# A nanobody against a PadR family regulator

A tryptophan on one strand of the target, a bacterial PadR family transcriptional regulator, offers its broad ring to this nanobody. The surrounding site includes a run of basic residues and parts of nearby helices. All structures and binding effects described here are computed, and none has been measured in a laboratory.

Target sequence: MSSKPLVAAATKPLVLAILRRGENYGYQIIQKISEISGEELSWSEPMLYPFLQRLEKDGLIRSRWKIADNKRLRRYYRLTELGLAELENERLQWFKVQAYFKALLEEARRPIATER

Starting nanobody: QVQLVESGGGSVQAGGSLRLSCAASGSVSSISMYGWFRQAPGKEREGVAALLTKSGTTYYADSVKGRFTVSLDNAKNTVYLQMNSLKPEDTALYYCAAVRNIYKSDDFEKLVDYWGQGTQVTVSA

Predicted complex (target, then binder):
């Protein structure tokens, strides 16, 4: 189970990470996130496509139309060099927050000092 | 609201040429992509060509690449499909299509907001 705000915050790094592995069209991205998350994450087309548009406008990804195996024109997305750099920055930010959280939990688990 | 009217269809011998026209009227400034589809009897409708209005970039199905050319006359709001070296398998009802938001889907046919009525192209052996 994932909270809505946490999922929303993770959308950008997850999309960039999927595209780092290869060119994908939007529906493939939806399928891959569902598979990796054990179906706990379920992205929708109305959510994903405006988000992809913004990433392309920002230069983090680039799209092209090409014909898929079923002879239908589909739009494929790929990661740009700028997008790869942004992915690394996003990854580091997530690890920082994890490190802060871990440090605080370790501090909370310290034994209460008792004289013995 | 956008309306699309195709013309230029007809019968031609194999190896011949035809030019289809699609006159667009109404709120045409909202159109970001025009396209041509075709449907042969007993087959599913398939995309043939597309043109992005902003960049002028064009896309073609492999079966027509090198033979068909899509173009746009912005002054007349008219999209053309020049069809050369026609083959009997090009026989179909050809539809003009217009798209407002190219980011709604990764599938060209699902993007189409406005369809024309179609114009018949028949290519005899």
């Amino acid at each position: 189970m994932s909270s809505k705000p946490l999922v929303a915050a993770a959308t950008k790094p997850l999309v960039l990470a999927i595209l780092r592995r290869g060119e994908n069209y939007g529906y493939q991205i939806i399928q891959k996130i569902s598979e990796i998350s054990g179906e706990e994450l379920s992205w929708s087309e109305p959510m994903l496509y405006p988000f992809l548009q913004r990433l392309e406008k920002d230069g983090l990804i680039r799209s092209r139309w090409k014909i898929a195996d079923n002879k239908r024109l589909r739009r494929y997305y790929r990661l740009t060099e700028l997008g790869l750099a942004e992915l690394e920055n996003e990854r580091l930010q997530w690890f920082k927050v994890q490190a802060y959280f871990k440090a605080l939990l370790e501090e909370a688990r310290r034994p209460i000092a008792t004289e013995r | 609201q956008v309306q699309l009217v195709e013309s230029g269809g007809g019968s031609v011998q194999a190896g011949g040429s035809l030019r289809l026209s699609c006159a667009a009227s109404g709120s045409v400034s909202s159109i970001s992509m025009y396209g041509w589809f075709r449907q042969a009897p007993g087959k599913e409708r398939e995309g043939v060509a597309a043109l992005l209005t902003k960049s002028g970039t064009t896309y073609y199905a492999d079966s027509v690449k090198g033979r068909f050319t899509v173009s746009l006359d912005n002054a007349k709001n008219t999209v053309y499909l020049q069809m050369n070296s026609l083959k009997p398998e090009d026989t179909a009802l050809y539809y003009c299509a217009a798209v407002r938001n190219i980011y709604k889907s990764d599938d060209f046919e699902k993007l189409v907001d406005y369809w024309g009525q179609g114009t018949q192209v028949t290519v005899s052996a």

Residues are numbered sequentially along each chain, without an antibody numbering scheme. Every mutation is in the binder and is made on the parent, meaning the best design so far. Of the binder's three variable loops, CDR1 to CDR3, the third supplies most of the starting interface.

## Around the target's Trp65

What happens with Tyr59Gly in CDR2? The parent's tyrosine rests against the target's Trp65. Removing its side chain is predicted to be damaging, and the parent stays. The variant cannot be placed reliably on the target, so the cause is uncertain: lost packing could matter, but so could the backbone flexibility that glycine brings.

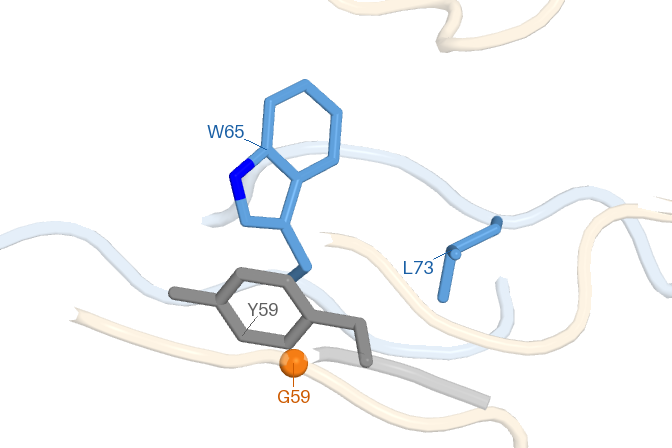
Tyr59Gly, with the old side chain in gray, the new residue in orange and the target's Trp65 and Leu73 in blue. Throughout, dashed lines are the polar contacts of just the one model drawn; the text follows the consensus of the predictions, so the two can differ.

How does Leu111Met fare? This CDR3 leucine also leans on the target's Trp65. The swap is predicted to be tolerated, with no gain, and is not kept. Methionine covers the same ring, suggesting that either hydrophobic side chain can serve. Elsewhere, binder Tyr103 loses its hydrogen bond to the target's Glu56 at no evident cost.

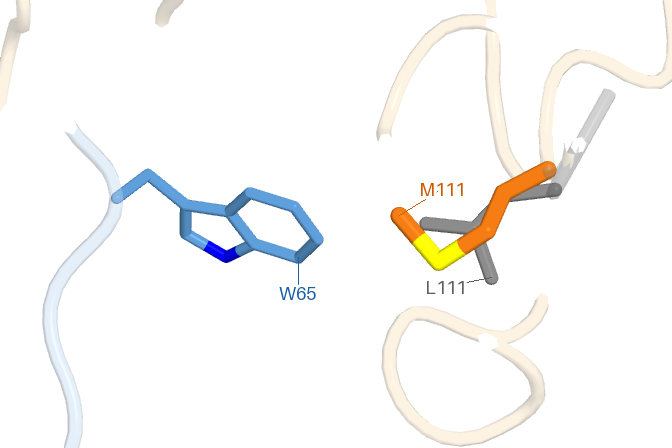
Leu111Met beside the target's Trp65.

## CDR3 and the target's basic strand

What does Lys104Leu + Ser105Gly + Asp106Ile + Asp107Tyr do to CDR3? Lys104 and Ser105 only graze the target, while Asp107 forms a salt bridge with its Arg72. Asp106 pairs with the target's Arg74 amid a web of hydrogen bonds. The combination is predicted to be damaging and is dropped. No dependable bound arrangement emerges. Losing both negative charges beside a basic strand is a plausible cause, though this trial cannot separate the mutations.

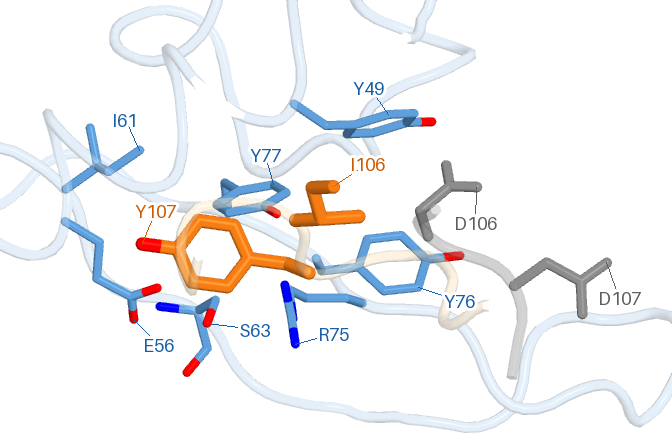
Asp106Ile + Asp107Tyr laid onto the parent's pose, with target residues including Tyr49, Glu56 and Arg75.

What about Asp106Asn alone? Besides pairing with the target's Arg74, the aspartate lies against its Tyr25 and Tyr49 and hydrogen-bonds to Tyr49 and the backbone of Gly26 and Tyr27. Its own backbone bonds to that of the target's Arg75. Asparagine is predicted to be damaging, so the parent stands. The new contacts are unresolved, but since asparagine has nearly the same shape, the likely loss is the charged carboxylate, which accepts hydrogen bonds on both oxygens.

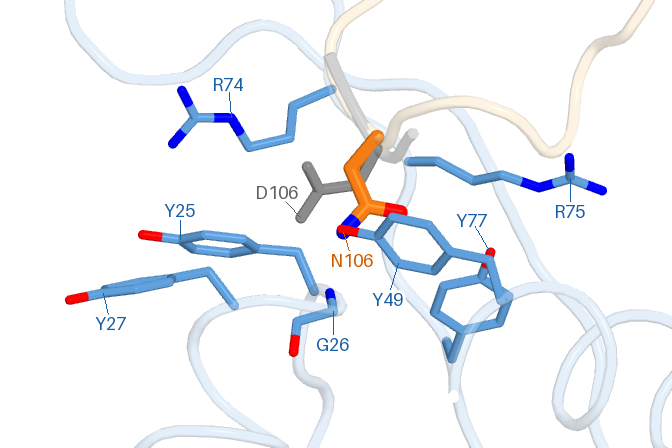
Asp106Asn among target residues including Gly26, Tyr27, Tyr49 and Arg74.

How does the smaller side chain of Asp106Ala compare? It replaces the same aspartate, which links the target's Gly26 and Tyr27 backbone to its Tyr49 and Arg74. This too is predicted to be damaging and is discarded. The variant has no well-defined position on the target, presumably because a methyl group offers neither charge nor hydrogen bonds.

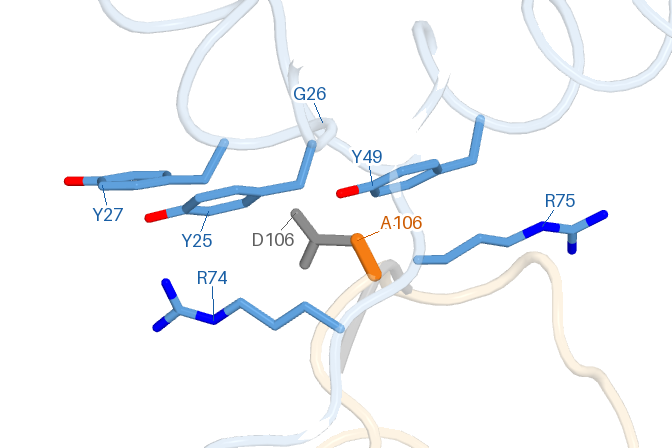
Asp106Ala with the target's Tyr25, Gly26, Tyr27, Tyr49, Arg74 and Arg75.

What follows from Asp107Ser next door? The parent's aspartate pairs with the target's Arg72. Serine is predicted to be tolerated, leaving the design about level, and the parent is retained. It only brushes the target's Trp65, Leu73 and Arg74, while the binder's framework residue Glu44 takes up a salt bridge with Arg72. That new pairing may compensate, or charge at position 107 may simply matter little.

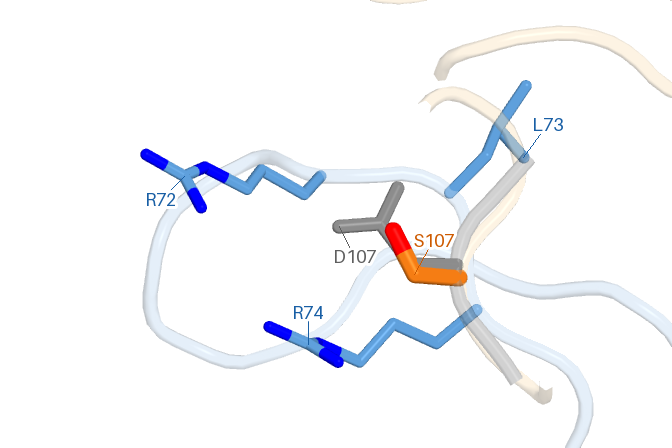
Asp107Ser near the target's Arg72, Leu73 and Arg74.

How does the interface respond to Tyr59Gly + Tyr103Asp + Ser105Arg + Phe108Arg? Tyr59 and Phe108 lie on the target's Trp65, and Phe108 also meets its Leu73 through side chain and backbone. Tyr103 contacts the target's Gln53, Glu56 and Arg75, whereas Ser105 hardly reaches the surface. The set is predicted to be damaging and goes no further. No trustworthy complex results. Trading aromatic rings for charges may contribute, but Tyr59Gly was already unfavorable alone.

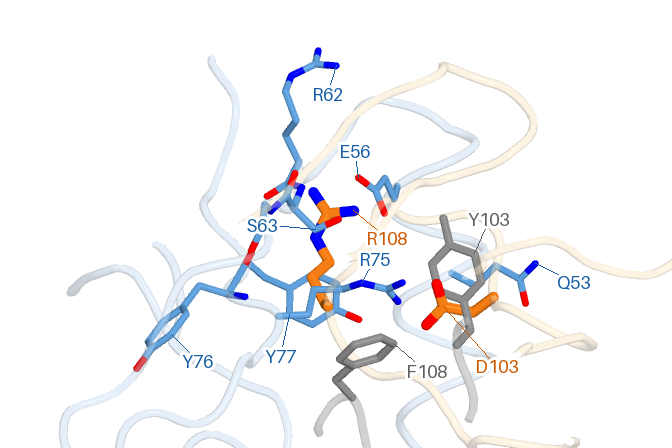
Phe108Arg + Tyr103Asp laid onto the parent's pose, with target residues including Gln53, Glu56 and Arg75.

What does Asp106Ile do by itself? It puts a branched hydrocarbon where aspartate both sits against the target's Tyr25 and Tyr49 and makes its polar bonds. The mutation is predicted to be damaging, and aspartate stays. Where isoleucine would settle is unclear. Taken with asparagine and alanine, it suggests that this pocket needs the carboxylate, despite its aromatic walls.

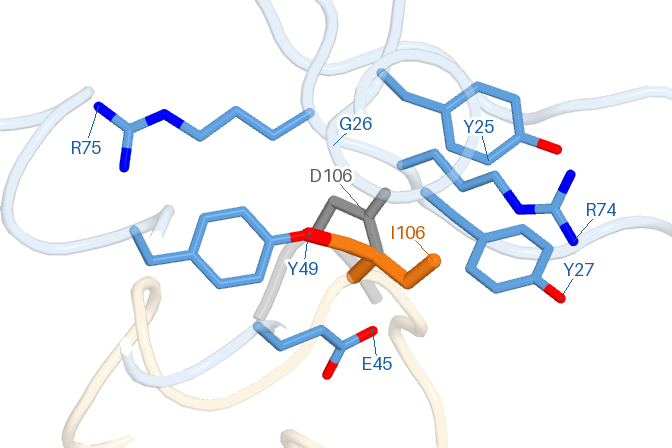
Asp106Ile among target residues including Tyr25, Tyr27, Tyr49 and Arg74.

## CDR3 between the target's helices and Arg75

What is the effect of Lys104Tyr? The lysine makes only glancing contact with the target's Tyr49. Tyrosine is predicted to be strongly advantageous, and this variant becomes the parent. The new ring still scarcely touches Tyr49, so local contacts do not explain the gain.

The differences appear elsewhere. Binder Phe37 now meets the target's Leu73, binder Glu46 lies against its Lys71, and binder Gly47 forms a backbone-to-backbone hydrogen bond with that lysine. Binder Tyr103 gives up its bond to the target's Glu56. The mutation may shift the loop or the nanobody's seating so that the framework reaches the strand.

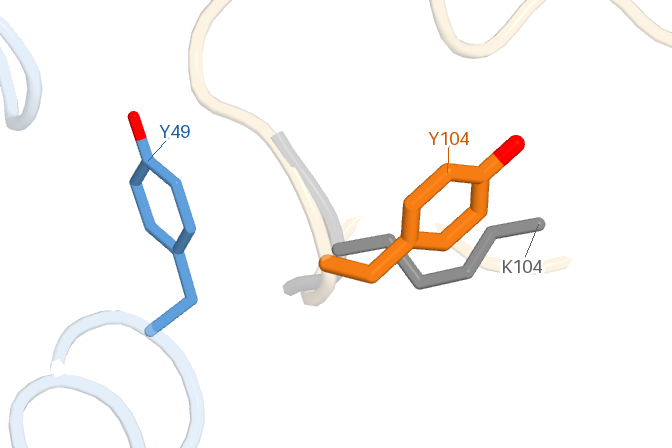
Lys104Tyr beside the target's Tyr49.

Where does Ser105Phe + Asp107Leu + Phe108Ser + Leu111Trp lead? Ser105 is barely in contact, and Asp107 now pairs with the target's Arg72 and Arg74. Phe108 covers the target's Trp65 and Leu73, with Leu111 also on Trp65. Together these mutations are predicted to be severely damaging, and none is kept. The binder finds no convincing placement. Removing the ring at 108 while adding bulk nearby could spoil the fit, but no single mutation can be blamed.

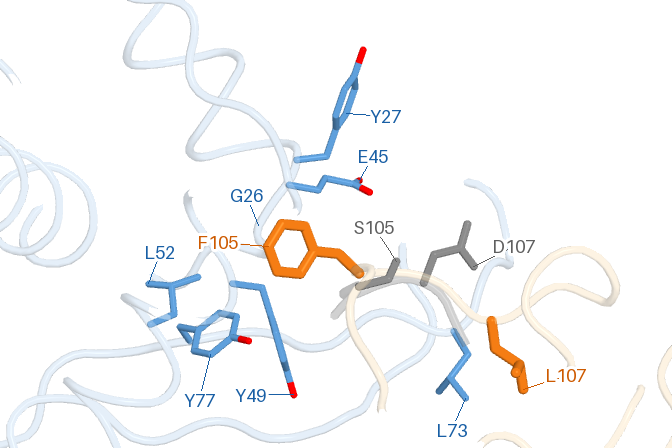
Ser105Phe + Asp107Leu with target residues including Tyr27, Glu45, Tyr49 and Leu73.

What comes of enlarging a ring with Tyr103Trp? The tyrosine lies along the target's Gln53 and Arg75. Tryptophan is predicted to be tolerated, with essentially no change, so the parent remains. It rests on the same residues. A flat aromatic face appears sufficient here, without any need for the tyrosine hydroxyl.

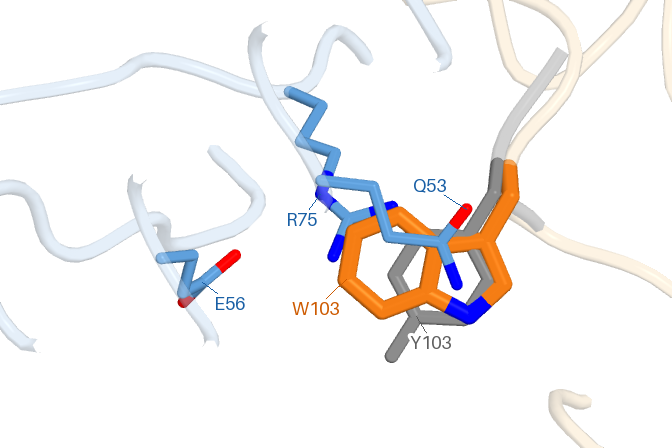
Tyr103Trp with the target's Gln53, Glu56 and Arg75.

How does Tyr103Phe + Asp106Glu + Asp107Lys + Leu111Phe turn out? Tyr103 touches the target's Gln53 and Arg75, Asp106 fills the polar pocket, Asp107 pairs with the target's Arg72 and Arg74, and Leu111 meets its Trp65. This set is predicted to be highly damaging and is rejected. Its contacts cannot be assigned with confidence. Glutamate may be too long for the pocket, and lysine may be repelled by the arginines, though neither is tested alone.

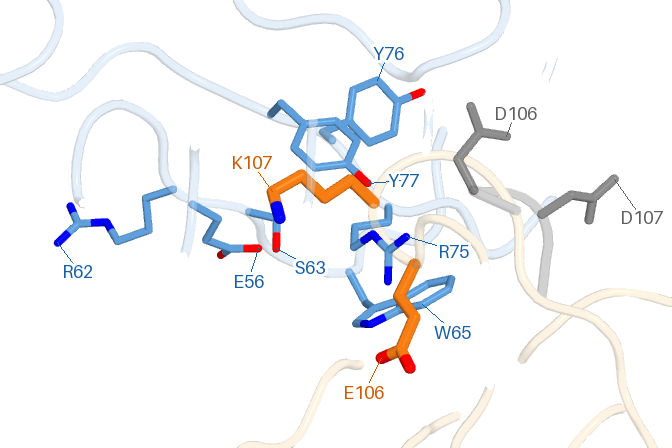
Asp106Glu + Asp107Lys laid onto the parent's pose, with target residues including Glu56, Trp65 and Arg75.

What changes with Ile102Thr? In this parent, the isoleucine sits against the target's Trp65 and its backbone hydrogen-bonds to the target's Arg75. Threonine is predicted to be damaging and is not adopted. It preserves those contacts and even adds a hydrogen bond to Arg75. However, binder Phe37 leaves the target's Leu73, and binder Asp107 loses its salt bridge to the target's Arg74. The smaller, more polar residue may alter the seating enough to outweigh its extra bond.

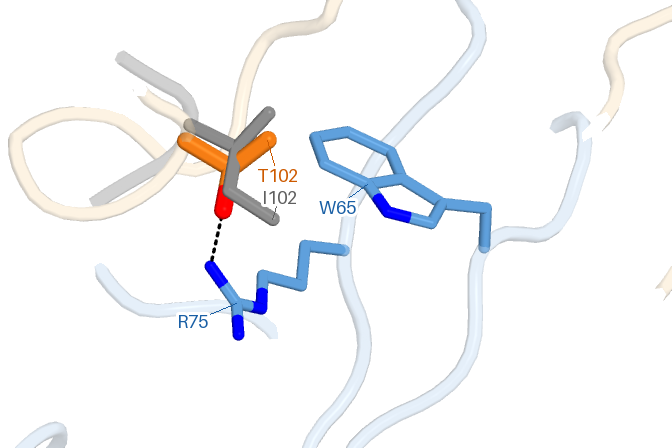
Ile102Thr beside the target's Trp65 and Arg75.

## The loops across the target's strands

What does Tyr59Ala bring? The CDR2 tyrosine now lies against the target's Arg64 and Trp65. Alanine is predicted to be advantageous and joins Tyr104 in the new parent. It only skims the target's Trp65 and Lys66, but binder Ala50 gains contact with the target's Leu73, and binder Leu52 with its Trp65.

Removing the ring may let CDR2 settle closer. Glycine also removed it and fared worse, perhaps because glycine loosens the backbone. That trial used a different parent, however, so the comparison is imperfect.

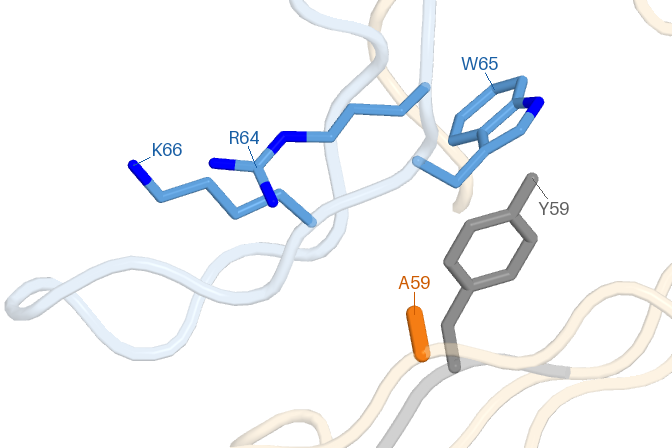
Tyr59Ala near the target's Arg64, Trp65 and Lys66.

What results from Leu52Glu + Val99Ala + Tyr103Trp + Asp107Leu? Leu52 in CDR2 touches the target's Trp65, and Val99 in CDR3 has no steady contact. Tyr103 rests on the target's Gln53, while Asp107 pairs with its Arg72 and Arg74. The combination is predicted to be advantageous, and all four mutations pass into the parent.

Trp103 spans the target's Gln53 and Arg75, and Leu107 lies along its Arg72 and Arg74. Glu52 barely reaches the target's Trp65, Ala99 stays out of contact, and binder Ile102 loses its packing on that tryptophan. Arginine offers a hydrocarbon stem and a flat tip as well as charge, so packing may stand in for the salt bridges. The gain belongs to the whole set, since Tyr103Trp alone was neutral in an earlier parent and the others are not isolated.

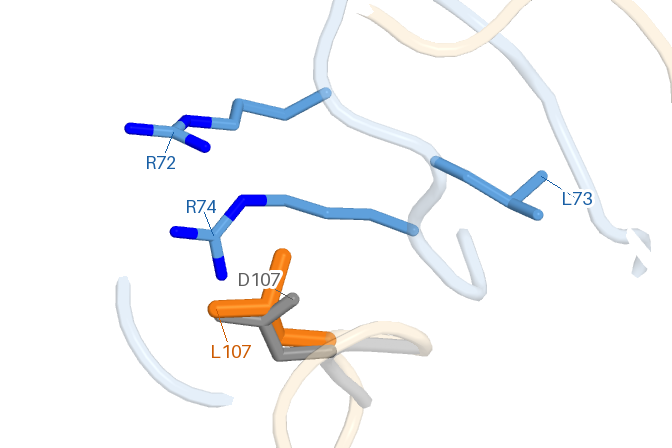
Asp107Leu with the target's Arg72, Leu73 and Arg74.

How does Ala59Val + Trp103Arg + Asp106Leu + Leu107Lys compare? Ala59 lightly touches the target's Trp65, Lys66 and Ile67. Trp103 and Leu107 lie against the target's arginines, and Asp106 holds its hydrogen-bond network. The variant is predicted to be severely damaging and is set aside. No reliable binding geometry appears. Losing the carboxylate fits the earlier results at 106, and new positive charges near the basic strand may add to the cost.

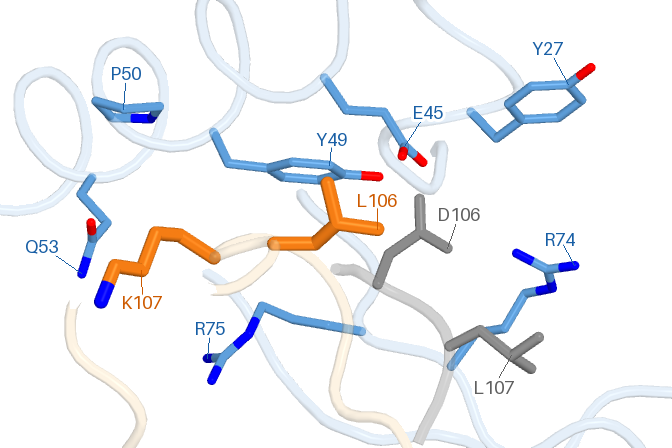
Asp106Leu + Leu107Lys laid onto the parent's pose, with target residues including Tyr27, Tyr49, Arg74 and Arg75.

What about Phe108Val in CDR3? The phenylalanine nestles against the target's Trp65 and Leu73 and shares a backbone hydrogen bond with that leucine. Valine is predicted to be strongly damaging, so phenylalanine stays. Valine keeps the same partners and the backbone bond. Binder Glu46 even gains a salt bridge to the target's Lys71, and binder Ile102 returns to its Trp65. These contacts do not explain the loss, though a small branched side chain probably fills the space less completely than a ring.

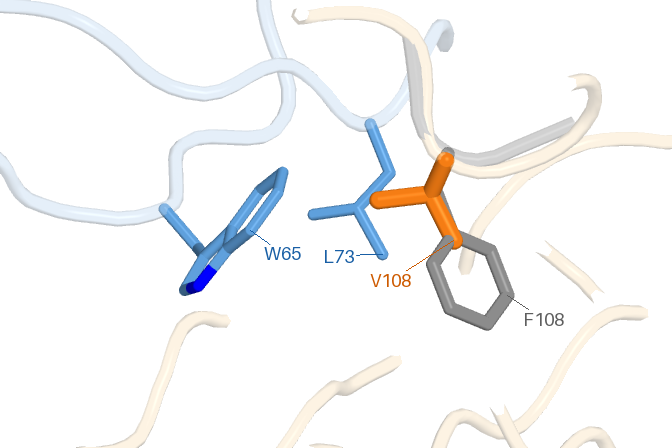
Phe108Val beside the target's Trp65 and Leu73.

What happens with Met33Ile + Tyr104Ile + Ser105Tyr + Phe108Tyr? Met33 in CDR1 and Phe108 both press on the target's Trp65 and Leu73, while Tyr104 and Ser105 make only faint contact near its Tyr49. These mutations are predicted to be highly damaging together, and the parent is unchanged. The bound arrangement is too uncertain to interpret. Disturbed hydrophobic packing, crowding at 105 and the loss of Tyr104 are all possible causes.

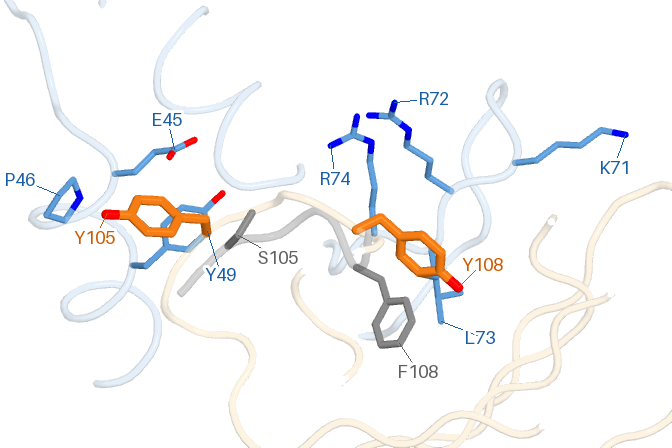
Phe108Tyr + Ser105Tyr with target residues including Glu45, Tyr49, Arg72 and Leu73.

## The whole interface

The best design carries Leu52Glu + Tyr59Ala + Val99Ala + Tyr103Trp + Lys104Tyr + Asp107Leu. It is predicted to be far better than the starting nanobody, and its interface is modelled with confidence.

Final nanobody: QVQLVESGGGSVQAGGSLRLSCAASGSVSSISMYGWFRQAPGKEREGVAALETKSGTTAYADSVKGRFTVSLDNAKNTVYLQMNSLKPEDTALYYCAAARNIWYSDLFEKLVDYWGQGTQVTVSA

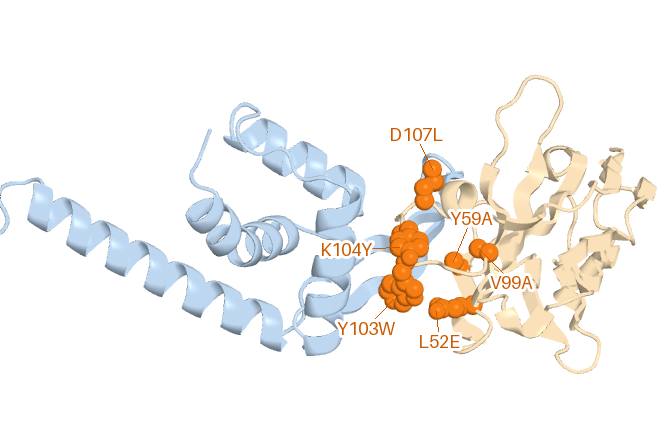
The final complex, with the target in pale blue, the binder in pale orange and side chains that differ from the start as orange spheres.

The predictions favor a polar anchor beside a hydrophobic patch. The anchor is binder Asp106, which engages the target's Gly26 and Tyr27 backbone, Tyr49 and Arg74. The patch is the target's Trp65 and Leu73, covered by binder Phe108 with help from Met33, Phe37, Ala50 and Leu111. Methionine also serves at 111.

Around this core, the favored binder has an aromatic residue at 103, tyrosine at 104, isoleucine over threonine at 102 and, with Tyr104 present, alanine at 59. Position 107 is more permissive, accepting aspartate, serine or, as part of one combination, leucine. The modelled rim adds salt bridges from binder Glu44 and Glu109 to the target's Arg72 and from binder Lys110 to its Glu45, along with the backbone bond between binder Gly47 and the target's Lys71.

The predictions argue against replacing Asp106, shrinking Phe108 or putting glycine at 59. Less certainly, because the evidence comes from combined mutations, they also discourage positive charges facing the target's arginines and bulky side chains at binder position 105.